Nanobody design against a cyanobacterial peptidoglycan binding-like domain-containing protein

Target sequence: MQANIESAAAAAINMPVLKNGDSGEAVRFLEQLLICYGYLSKNEFDAKFDADTLKAVESFQKDRKLKVDGIVGELTWRALGSACKR

Starting nanobody, numbered sequentially along the chain: EVQLVESGGGLVQTGDSLRLSCAASGSTSDNKLMAWFRQAPGKQRELVARVYPGGSTEYADFAKVRFTISRDTAKQTVYLQMSSLRPEDTAVYYCAVFRGMDDYWGQGTQVTVSS

In silico complex, binder last:
């Protein structure tokens, strides 16, 4: 079986819901994506969903016309799942 | 590889307005998180405002009412419109561009607000 667009959507569905105060590898991945999209600037990834991460998520959500709640759920993960443009 | 040139600073009186400009040159414009920071004598550099790649903005509390950040993407220029200036706004104002893990900073433009 060959992966396609469904693989990206399935990954988005299976990602944990992240919010301010969370930590761990999923948060690190979120930070990497936000930096790649230009919404977060950090010299060091700390895998902590802090105030800077929260503002980056909210601004990403606003620009992508998502619900601006600072919570990375399925729709936000789907929006992040697009290829990042450098 | 990104070069930033600020302009528009100067000596003004309390209550005046100023518009700062920051012209960016270099290889890429479409992944720019751009910001204004300021540094007063004896203080740490602090954020004034950000503009995100999609156009959303963020302001420090002291700037929310009196300052406006905007961008002219065609000219690769970011502006800071400052109104109702106060002596405590006296500082060197720096433009910054953040691109991935890289930070680019201008040389700064002095704003001095007399009473």
């Amino acid at each position: 079986m060959q992966a396609n667009i469904e693989s990206a959507a399935a990954a988005a569905i299976n990602m944990p819901v992240l919010k301010n105060g969370d930590s761990g590898e999923a948060v690190r991945f979120l930070e990497q994506l936000l930096i790649c999209y230009g919404y977060l600037s950090k010299n060091e990834f700390d895998a902590k969903f802090d105030a800077d991460t929260l503002k980056a998520v909210e601004s990403f959500q606003k620009d992508r016309k998502l619900k601006v709640d600072g919570i990375v759920g399925e729709l936000t993960w789907r929006a992040l799942g697009s290829a990042c443009k450098r | 590889e990104v070069q930033l040139v600020e302009s528009g600073g100067g000596l003004v009186q309390t209550g005046d307005s100023l518009r700062l400009s920051c012209a960016a040159s270099g290889s890429t414009s479409d992944n720019k998180l751009m910001a204004w920071f300021r540094q007063a004598p004896g203080k740490q550099r602090e954020l004034v405002a950000r503009v995100y790649p999609g156009g959303s903005t963020e302001y420090a509390d002291f700037a929310k009412v009196r300052f406006t950040i905007s961008r002219d993407t065609a000219k690769q220029t970011v502006y800071l419109q400052m109104s109702s200036l106060r002596p405590e706004d006296t500082a060197v104002y720096y433009c910054a561009v953040f691109r991935g893990m890289d930070d680019y900073w201008g040389q700064g433009t002095q704003v001095t607000v007399s009473s």

All structures and binding outcomes here are computed predictions, and none has been tested by experiment.

Step 1. G54M and G100S were applied to the starting design, which served as the first reference. In the binder's CDR2, the backbone of Gly54 hydrogen-bonded to target Tyr39 and Asp63, while Gly100 in CDR3 only grazed target Ile35. Under this variant, interaction with the target was predicted to be disfavoured, and the edits were dropped. No reliable binding pose emerged. Glycine allows tight turns and close approaches that other residues resist, so either edit could have been responsible.

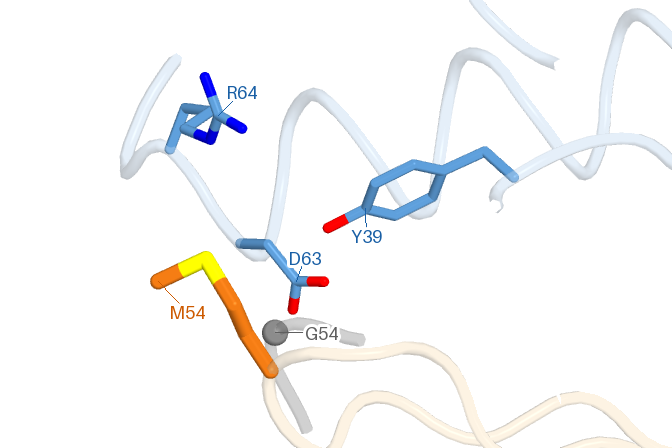
G54M beside target Tyr39, Asp63 and Arg64, with the old side chain gray, the new one orange and target residues blue. Only one of the repeated predictions is pictured each time, with dashes for its possible hydrogen bonds; the description keeps to bonds found in a majority of the models.

Step 2. S56R changed a CDR2 serine that hydrogen-bonded to target Asp63 through both backbone and side chain. The modelled complex suggested that binding was about the same as for the reference, which was retained. Arg56 gave up the bonds to Asp63, formed a salt bridge with target Glu58 and rested against target Ser59. Binder Asp103 also came to lie against target Lys42. The longer side chain seems to have traded one polar partner for another with no net gain.

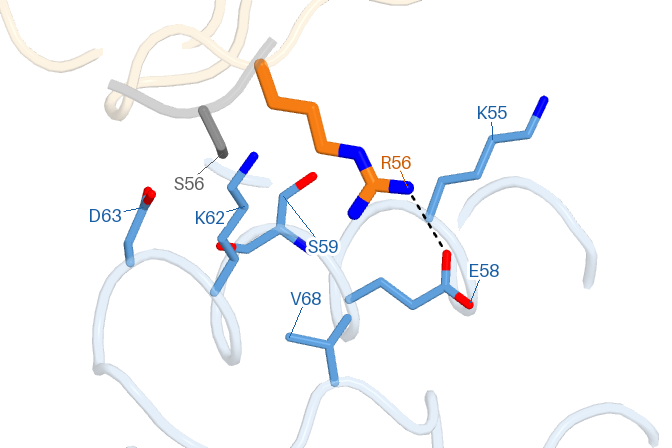
S56R with target Lys55, Glu58, Ser59, Lys62, Asp63 and Val68.

Step 3. L33I and E58D came together. Leu33 in CDR1 lightly brushed the target loop from Gly38 to Ser41, and the binder's Glu58 in CDR2 formed a salt bridge with target Lys55. The sequence containing both edits was predicted to bind more tightly and became the reference. Ile33 still skimmed target Gly38, Tyr39 and Leu40, while Asp58 kept the salt bridge and also packed against Lys55. Elsewhere, binder Asn31 settled against target Tyr37, and the backbone of binder Gly100 hydrogen-bonded to target Ser41. A shorter acid and a β-branched side chain may have let the surfaces sit closer, though the credit could not be divided between them.

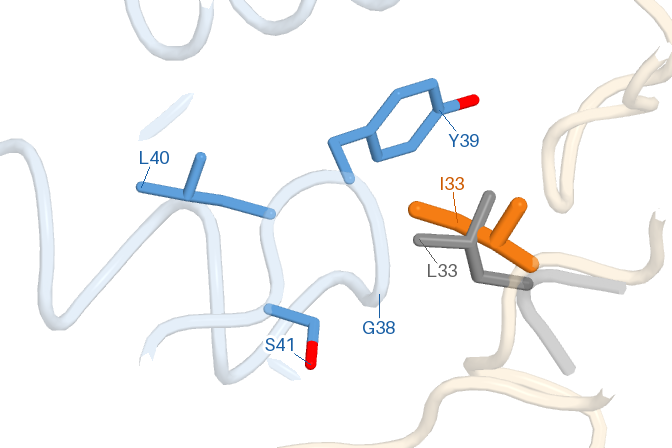
L33I beside target Gly38, Tyr39, Leu40 and Ser41.

Step 4. N31L was paired with F98P. Asn31 in CDR1 lay against target Tyr37 and hydrogen-bonded to the backbone of target Cys36 and Lys85, while Phe98 in CDR3 made only glancing contact with target Ser41. Interaction was predicted to be disfavoured under this pair, so neither edit was kept. The variant could not be placed on the target with confidence. Leucine has no amide to offer those backbone groups, and proline both removes an aromatic ring and constrains the start of CDR3. Either could account for the loss.

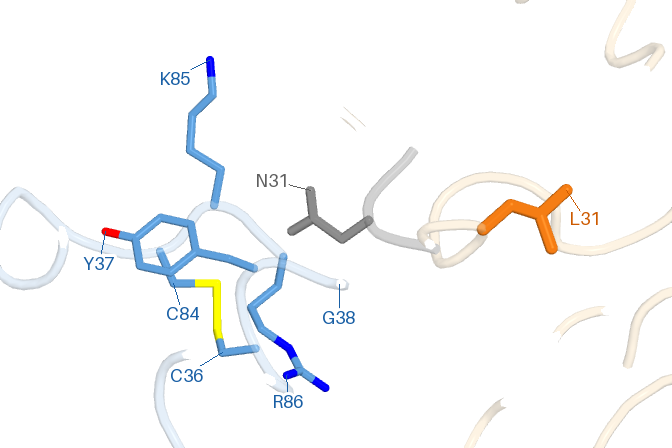
N31L, laid onto the earlier design's pose, with target Cys36, Tyr37, Gly38, Cys84, Lys85 and Arg86.

Step 5. G54N altered the binder glycine whose backbone bonded to target Tyr39 and Asp63, this time with no accompanying edit. Modelling suggested that it greatly loosened binding relative to the reference, and it was discarded. No dependable pose was found. Asparagine can often adopt the backbone angles of a glycine turn, so the likelier problem was a lack of room for any side chain. That reading would also fit the methionine in step 1.

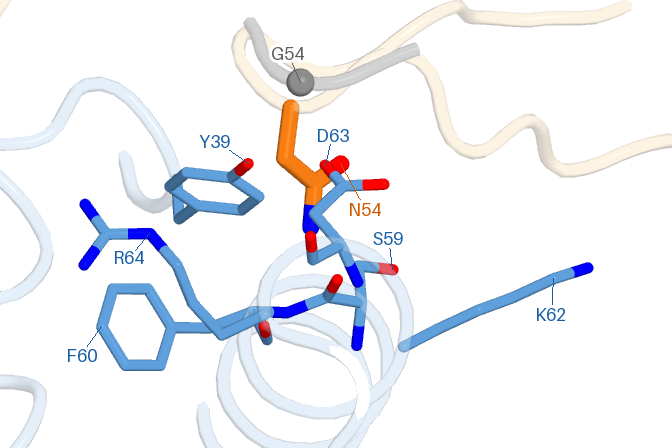
G54N, laid onto the earlier design's pose, with target Tyr39, Ser59, Phe60, Lys62, Asp63 and Arg64.

Step 6. G100S was tried alone, at a point when the backbone of binder Gly100 hydrogen-bonded to target Ser41. The sequence containing it was predicted to bind more loosely, and the glycine stayed. The binding pose became uncertain. Even a small side chain may have crowded the target or altered the shape of CDR3, which suggests that both edits in step 1 were liabilities.

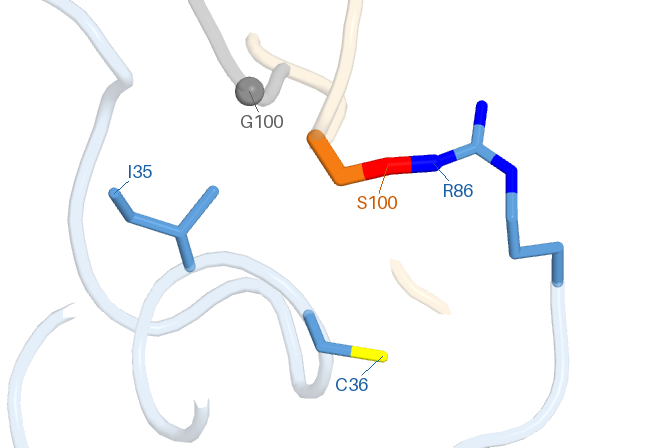
G100S with target Ile35, Cys36 and Arg86.

Step 7. Y52S replaced a CDR2 tyrosine that packed against target Tyr39 and Ser59. Under this variant, interaction was predicted to be strongly disfavoured, and the reference stood. The prediction no longer settled on a credible complex. Serine retains a hydroxyl but has none of the ring's broad surface, so the ring was probably what bridged the target's loop at Tyr39 and its helix at Ser59.

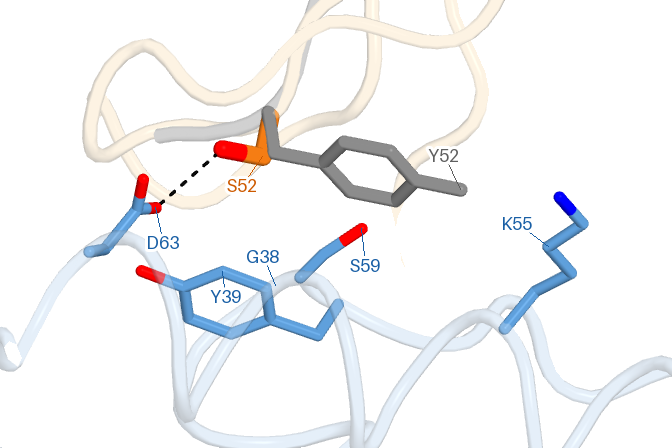
Y52S with target Gly38, Tyr39, Lys55, Ser59 and Asp63.

Step 8. G55F put a large aromatic side chain on a CDR2 glycine that sat just within reach of target Asp63. The modelled complex suggested essentially no change in binding, and the edit was not adopted. Phe55 made the same marginal contact with Asp63. Unlike its neighbour at binder position 54, this position apparently had room for bulk, but offered the ring no useful surface to cover.

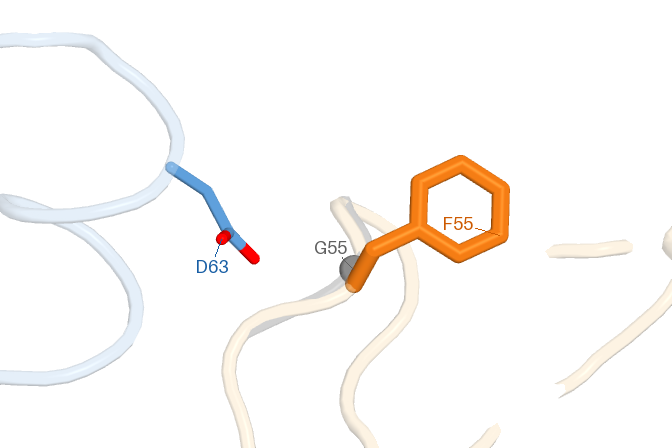
G55F near target Asp63.

Step 9. R50S shortened a CDR2 arginine whose only contact was a faint one with target Lys55. The sequence containing it was predicted to bind more loosely and was set aside. It yielded no trustworthy pose, a result that so slight a contact does not explain. The arginine may have supported neighbouring binder side chains, or its charge may have complemented nearby acidic residues on the target.

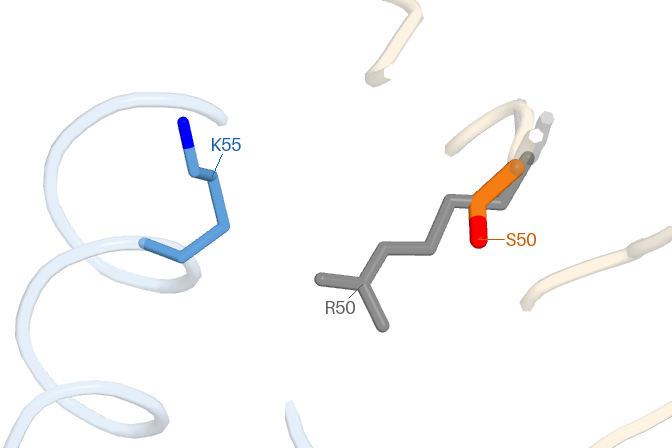
R50S near target Lys55.

Step 10. T57P changed a CDR2 threonine that had no consistent contact with the target. Interaction was predicted to be favoured under this variant, which became the reference. Pro57 made no lasting contact either, but the interface shifted around it. Binder Arg50 formed salt bridges with target Glu44 and Asp52, and binder Ile33 packed against target Leu40. In exchange, binder Gly54 lost its backbone bond to target Tyr39, and binder Ser56 lost its backbone bond to target Asp63 and its packing against target Lys62. Proline restricts the backbone, so it may have held CDR2 in a shape that brought Arg50 to its acidic partners.

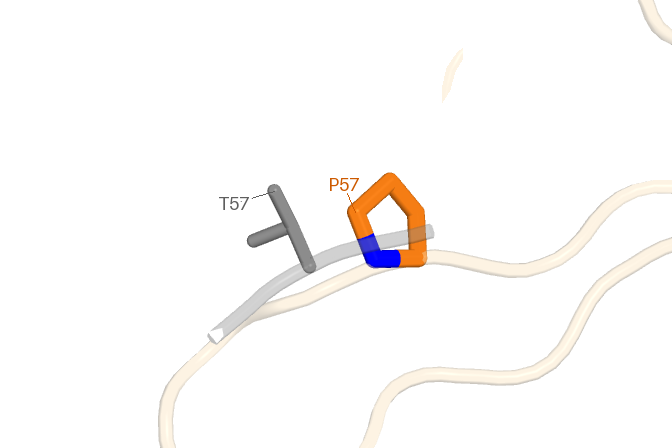
T57P, with no target residue close enough to be drawn.

Step 11. Y52F removed the hydroxyl from the binder ring that lay against target Tyr39 and Ser59. The modelled complex suggested tighter binding than for the reference, and the edit was carried forward. Phe52 kept those contacts and also packed against target Lys55. Without a polar tip needing water or a hydrogen-bond partner, the ring could probably nestle closer to the helix, where the hydrocarbon stem of a lysine offers a good packing surface. This agreed with step 7 in pointing to the ring as the useful part.

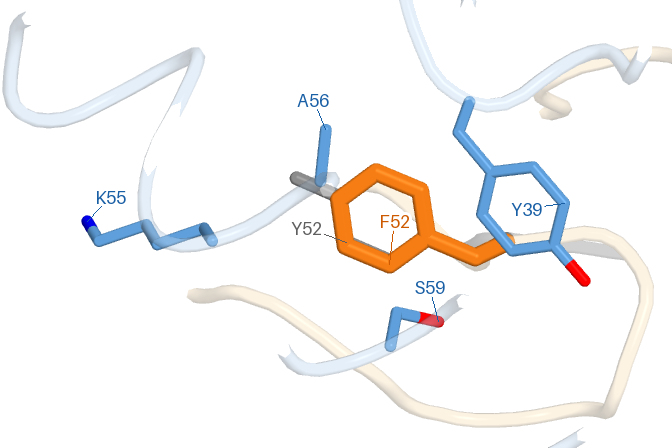
Y52F with target Tyr39, Lys55, Ala56 and Ser59.

Step 12. R99I replaced a CDR3 arginine that hydrogen-bonded to the backbone of target Arg86, the last residue of the target sequence. The sequence containing it was predicted to bind more loosely, so Arg99 was retained. Ile99 had no persistent target contact, and binder Phe52 lost its packing against target Lys55, although binder Asp103 gained a salt bridge with target Lys42. Isoleucine is too short and nonpolar to replace the arginine's bond, but the loss may also have reflected the shift elsewhere in the interface.

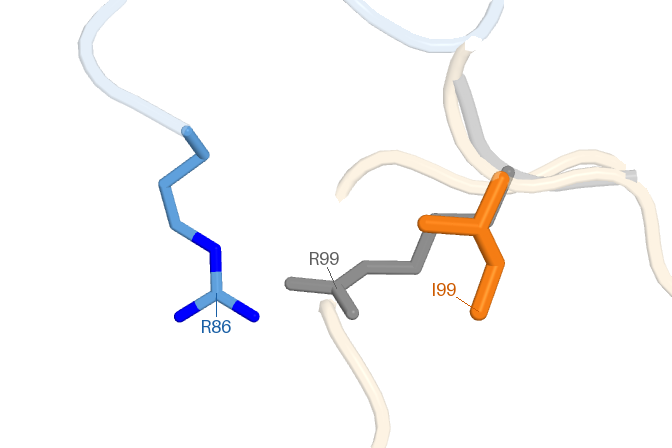
R99I near target Arg86.

Step 13. F52L exchanged the binder ring that packed against target Tyr39, Lys55 and Ser59 for a branched aliphatic side chain. Under this variant, interaction was predicted to be strongly disfavoured, and Phe52 stayed. No convincing pose remained. Since leucine is also hydrophobic, that property alone seemed insufficient. Taken with the serine and tyrosine results, this suggested that the site needed the size and flat face of an aromatic ring.

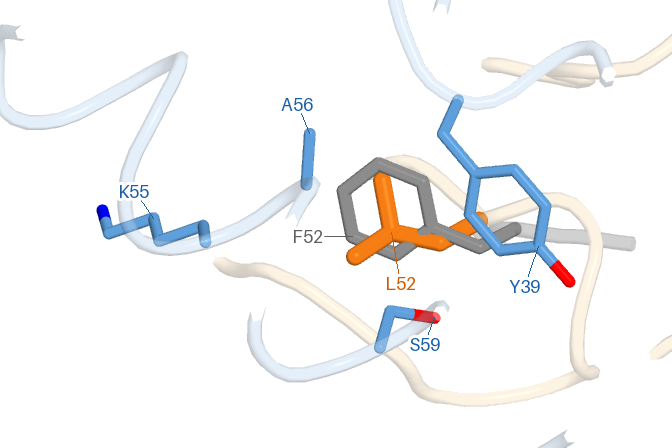
F52L, laid onto the earlier design's pose, with target Tyr39, Lys55, Ala56 and Ser59.

Step 14. T28I was combined with F52Y. Thr28 in CDR1 made no regular contact with the target, while binder Phe52 lay against target Tyr39, Lys55 and Ser59. The modelled complex suggested that the pair loosened binding, and the reference was kept. Ile28 remained out of steady contact, and Tyr52 touched the same residues as the phenylalanine had, so the contacts did not explain the drop. Step 11 made the restored hydroxyl a reasonable suspect, though T28I may have contributed.

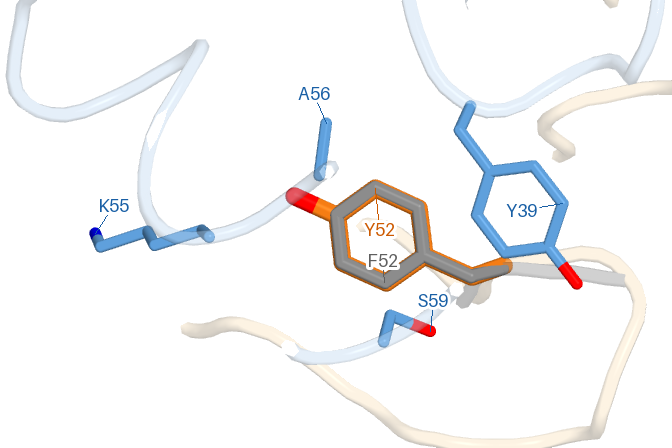
F52Y with target Tyr39, Lys55, Ala56 and Ser59.

Step 15. I33L and R99I were made together. Binder Ile33 packed against target Tyr39 and Leu40, and binder Arg99 bonded to the backbone of target Arg86. The sequence containing both was predicted to bind about as tightly as the reference and did not replace it. Leu33 kept only the Leu40 contact, and Ile99 again found no stable partner. Binder Asn31 lost its contacts with target Tyr37 and Lys85, and binder Arg50 lost its salt bridge with target Glu44. These losses do not account for the even result, especially as R99I alone had been unfavourable. The value of Arg99 may therefore depend on its surroundings, and isoleucine was not clearly superior to leucine at position 33.

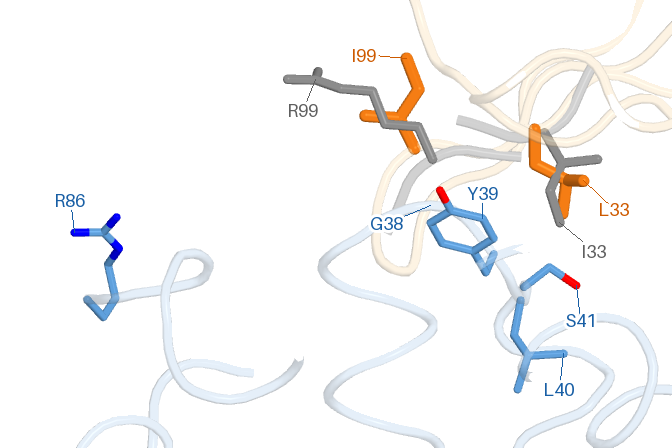
I33L and R99I with target Gly38, Tyr39, Leu40, Ser41 and Arg86.

Step 16. K32A was paired with F52Y. Lys32 in CDR1 only grazed target Gly38, while binder Phe52 sat against target Tyr39, Lys55 and Ser59. Interaction was predicted to be strongly disfavoured under this variant, and both edits were dropped. Ala32 and Tyr52 kept the contacts of the residues they replaced, and the backbone of binder Met101 even gained a hydrogen bond to target Lys42. The contacts thus gave no explanation. The drop exceeded that in step 14, hinting that Lys32 contributed through its charge or by supporting CDR1, but K32A was never tested alone.

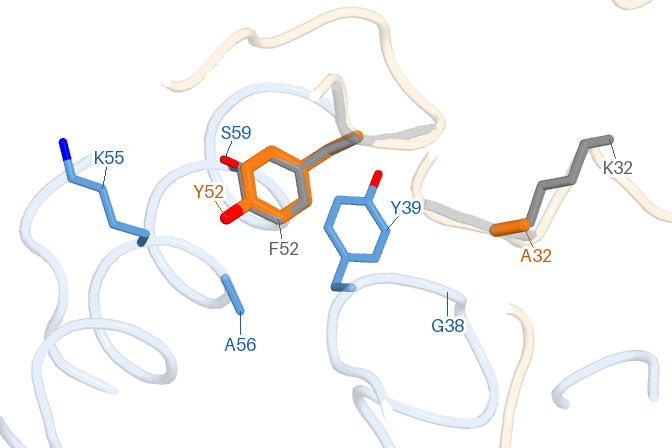
F52Y and K32A with target Gly38, Tyr39, Lys55, Ala56 and Ser59.

Step 17. R50K kept the positive charge of the binder arginine that formed salt bridges with target Glu44 and Asp52. Modelling suggested looser binding than for the reference, so Arg50 remained. Lys50 paired with Glu44 but not with Asp52, and new packing of binder Ile33 against target Gly38 did not compensate. Arginine's broad guanidinium group can probably span both acids in a way that lysine's compact amine cannot. The serine of step 9 offered neither the charge nor the reach.

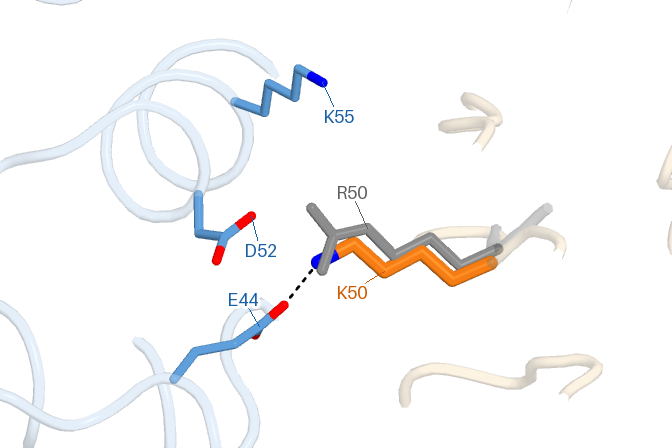
R50K with target Glu44, Asp52 and Lys55.

Step 18. N31Y and M101Y placed tyrosines in CDR1 and CDR3. Binder Asn31 rested against target Tyr37 and bonded to the backbone of target Lys85, while binder Met101 packed against target Ile35, Lys42 and Phe45. The sequence containing both edits was predicted to bind more loosely and was not kept. Tyr31 packed against target Tyr37 and Cys84 but lost the bond to Lys85. Tyr101 retained Ile35 and Lys42 and added a backbone bond to Lys42, but no longer reached Phe45. Binder Asp103 also gained a salt bridge with target Lys42. The small amide and the flexible methionine may each have fitted better than a rigid ring, although their effects could not be separated.

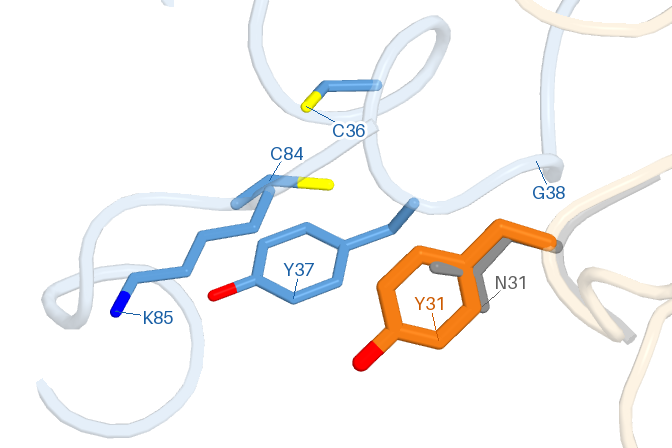
N31Y with target Cys36, Tyr37, Gly38, Cys84 and Lys85.

Step 19. F98M replaced the CDR3 phenylalanine that packed against target Ser41. Under this variant, interaction was predicted to be strongly disfavoured, and the reference was unchanged. The complex could no longer be modelled with confidence, a large effect for such a modest contact. The ring may also have braced CDR3 within the nanobody, a role that neither methionine nor the proline of step 4 would be likely to fill.

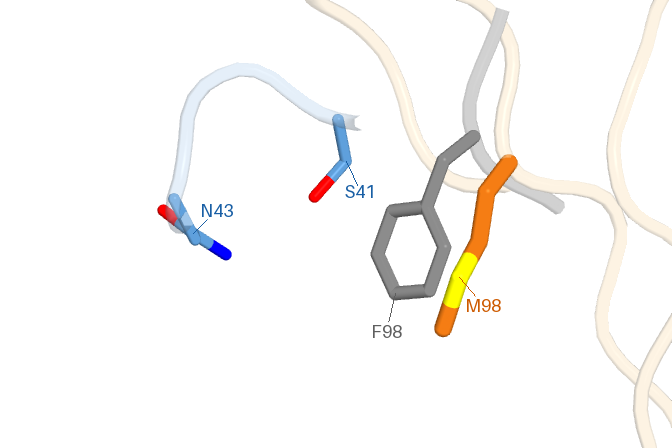
F98M, laid onto the earlier design's pose, with target Ser41 and Asn43.

The best design overall was the reference established in step 11, carrying L33I, Y52F, T57P and E58D. It was predicted to bind far better than the starting nanobody, and its interface was modelled with confidence.

Final sequence: EVQLVESGGGLVQTGDSLRLSCAASGSTSDNKIMAWFRQAPGKQRELVARVFPGGSPDYADFAKVRFTISRDTAKQTVYLQMSSLRPEDTAVYYCAVFRGMDDYWGQGTQVTVSS

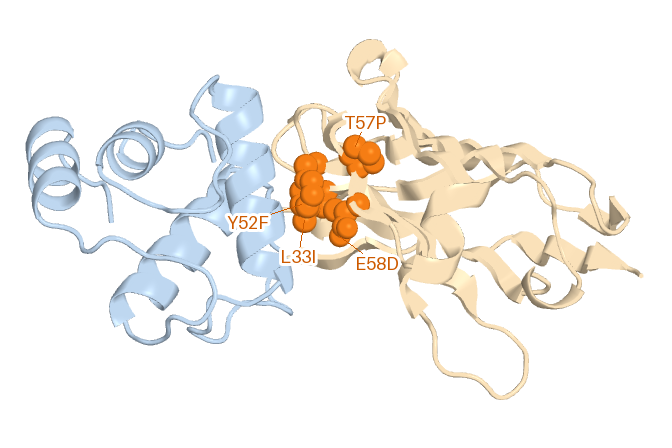
The whole final complex, with the target pale blue, the binder pale orange and the side chains that differ from the start shown as orange spheres.

For this target, the predictions favoured a binder that covered the loop from Gly38 to Phe45 and the adjacent helix from Asp52 to Asp63. In CDR2, they favoured an aromatic ring at position 52, preferably phenylalanine, against target Tyr39, Lys55 and Ser59. Beside it, binder Pro53 covered target Gly38 and Tyr39, and position 54 was best left as glycine, with its backbone bonded to target Asp63. The preferred charges were arginine at binder position 50, spanning target Glu44 and Asp52, and an acid at binder position 58 facing target Lys55, with aspartate arriving as part of a favourable pair. Proline at binder position 57 helped without a steady contact of its own, while positions 55 and 56 accepted the larger residues tried without benefit.

In CDR3, the predictions favoured Phe98 against target Ser41, glycine at position 100 and, less firmly, Arg99 reaching the backbone of target Arg86. The best design also placed Met101 against target Ile35, Lys42 and Phe45, and Asp103 in a hydrogen bond with target Asn43. In CDR1, it used a branched hydrophobic residue at position 33 against target Leu40, and Asn31 against target Tyr37 and the Lys85 backbone. Asn31, Lys32 and Met101 seemed worth keeping, though each was changed only alongside another edit. The predictions argued most clearly against adding side chains at binder positions 54 or 100, removing the aromatic rings at 52 or 98, and shortening Arg50.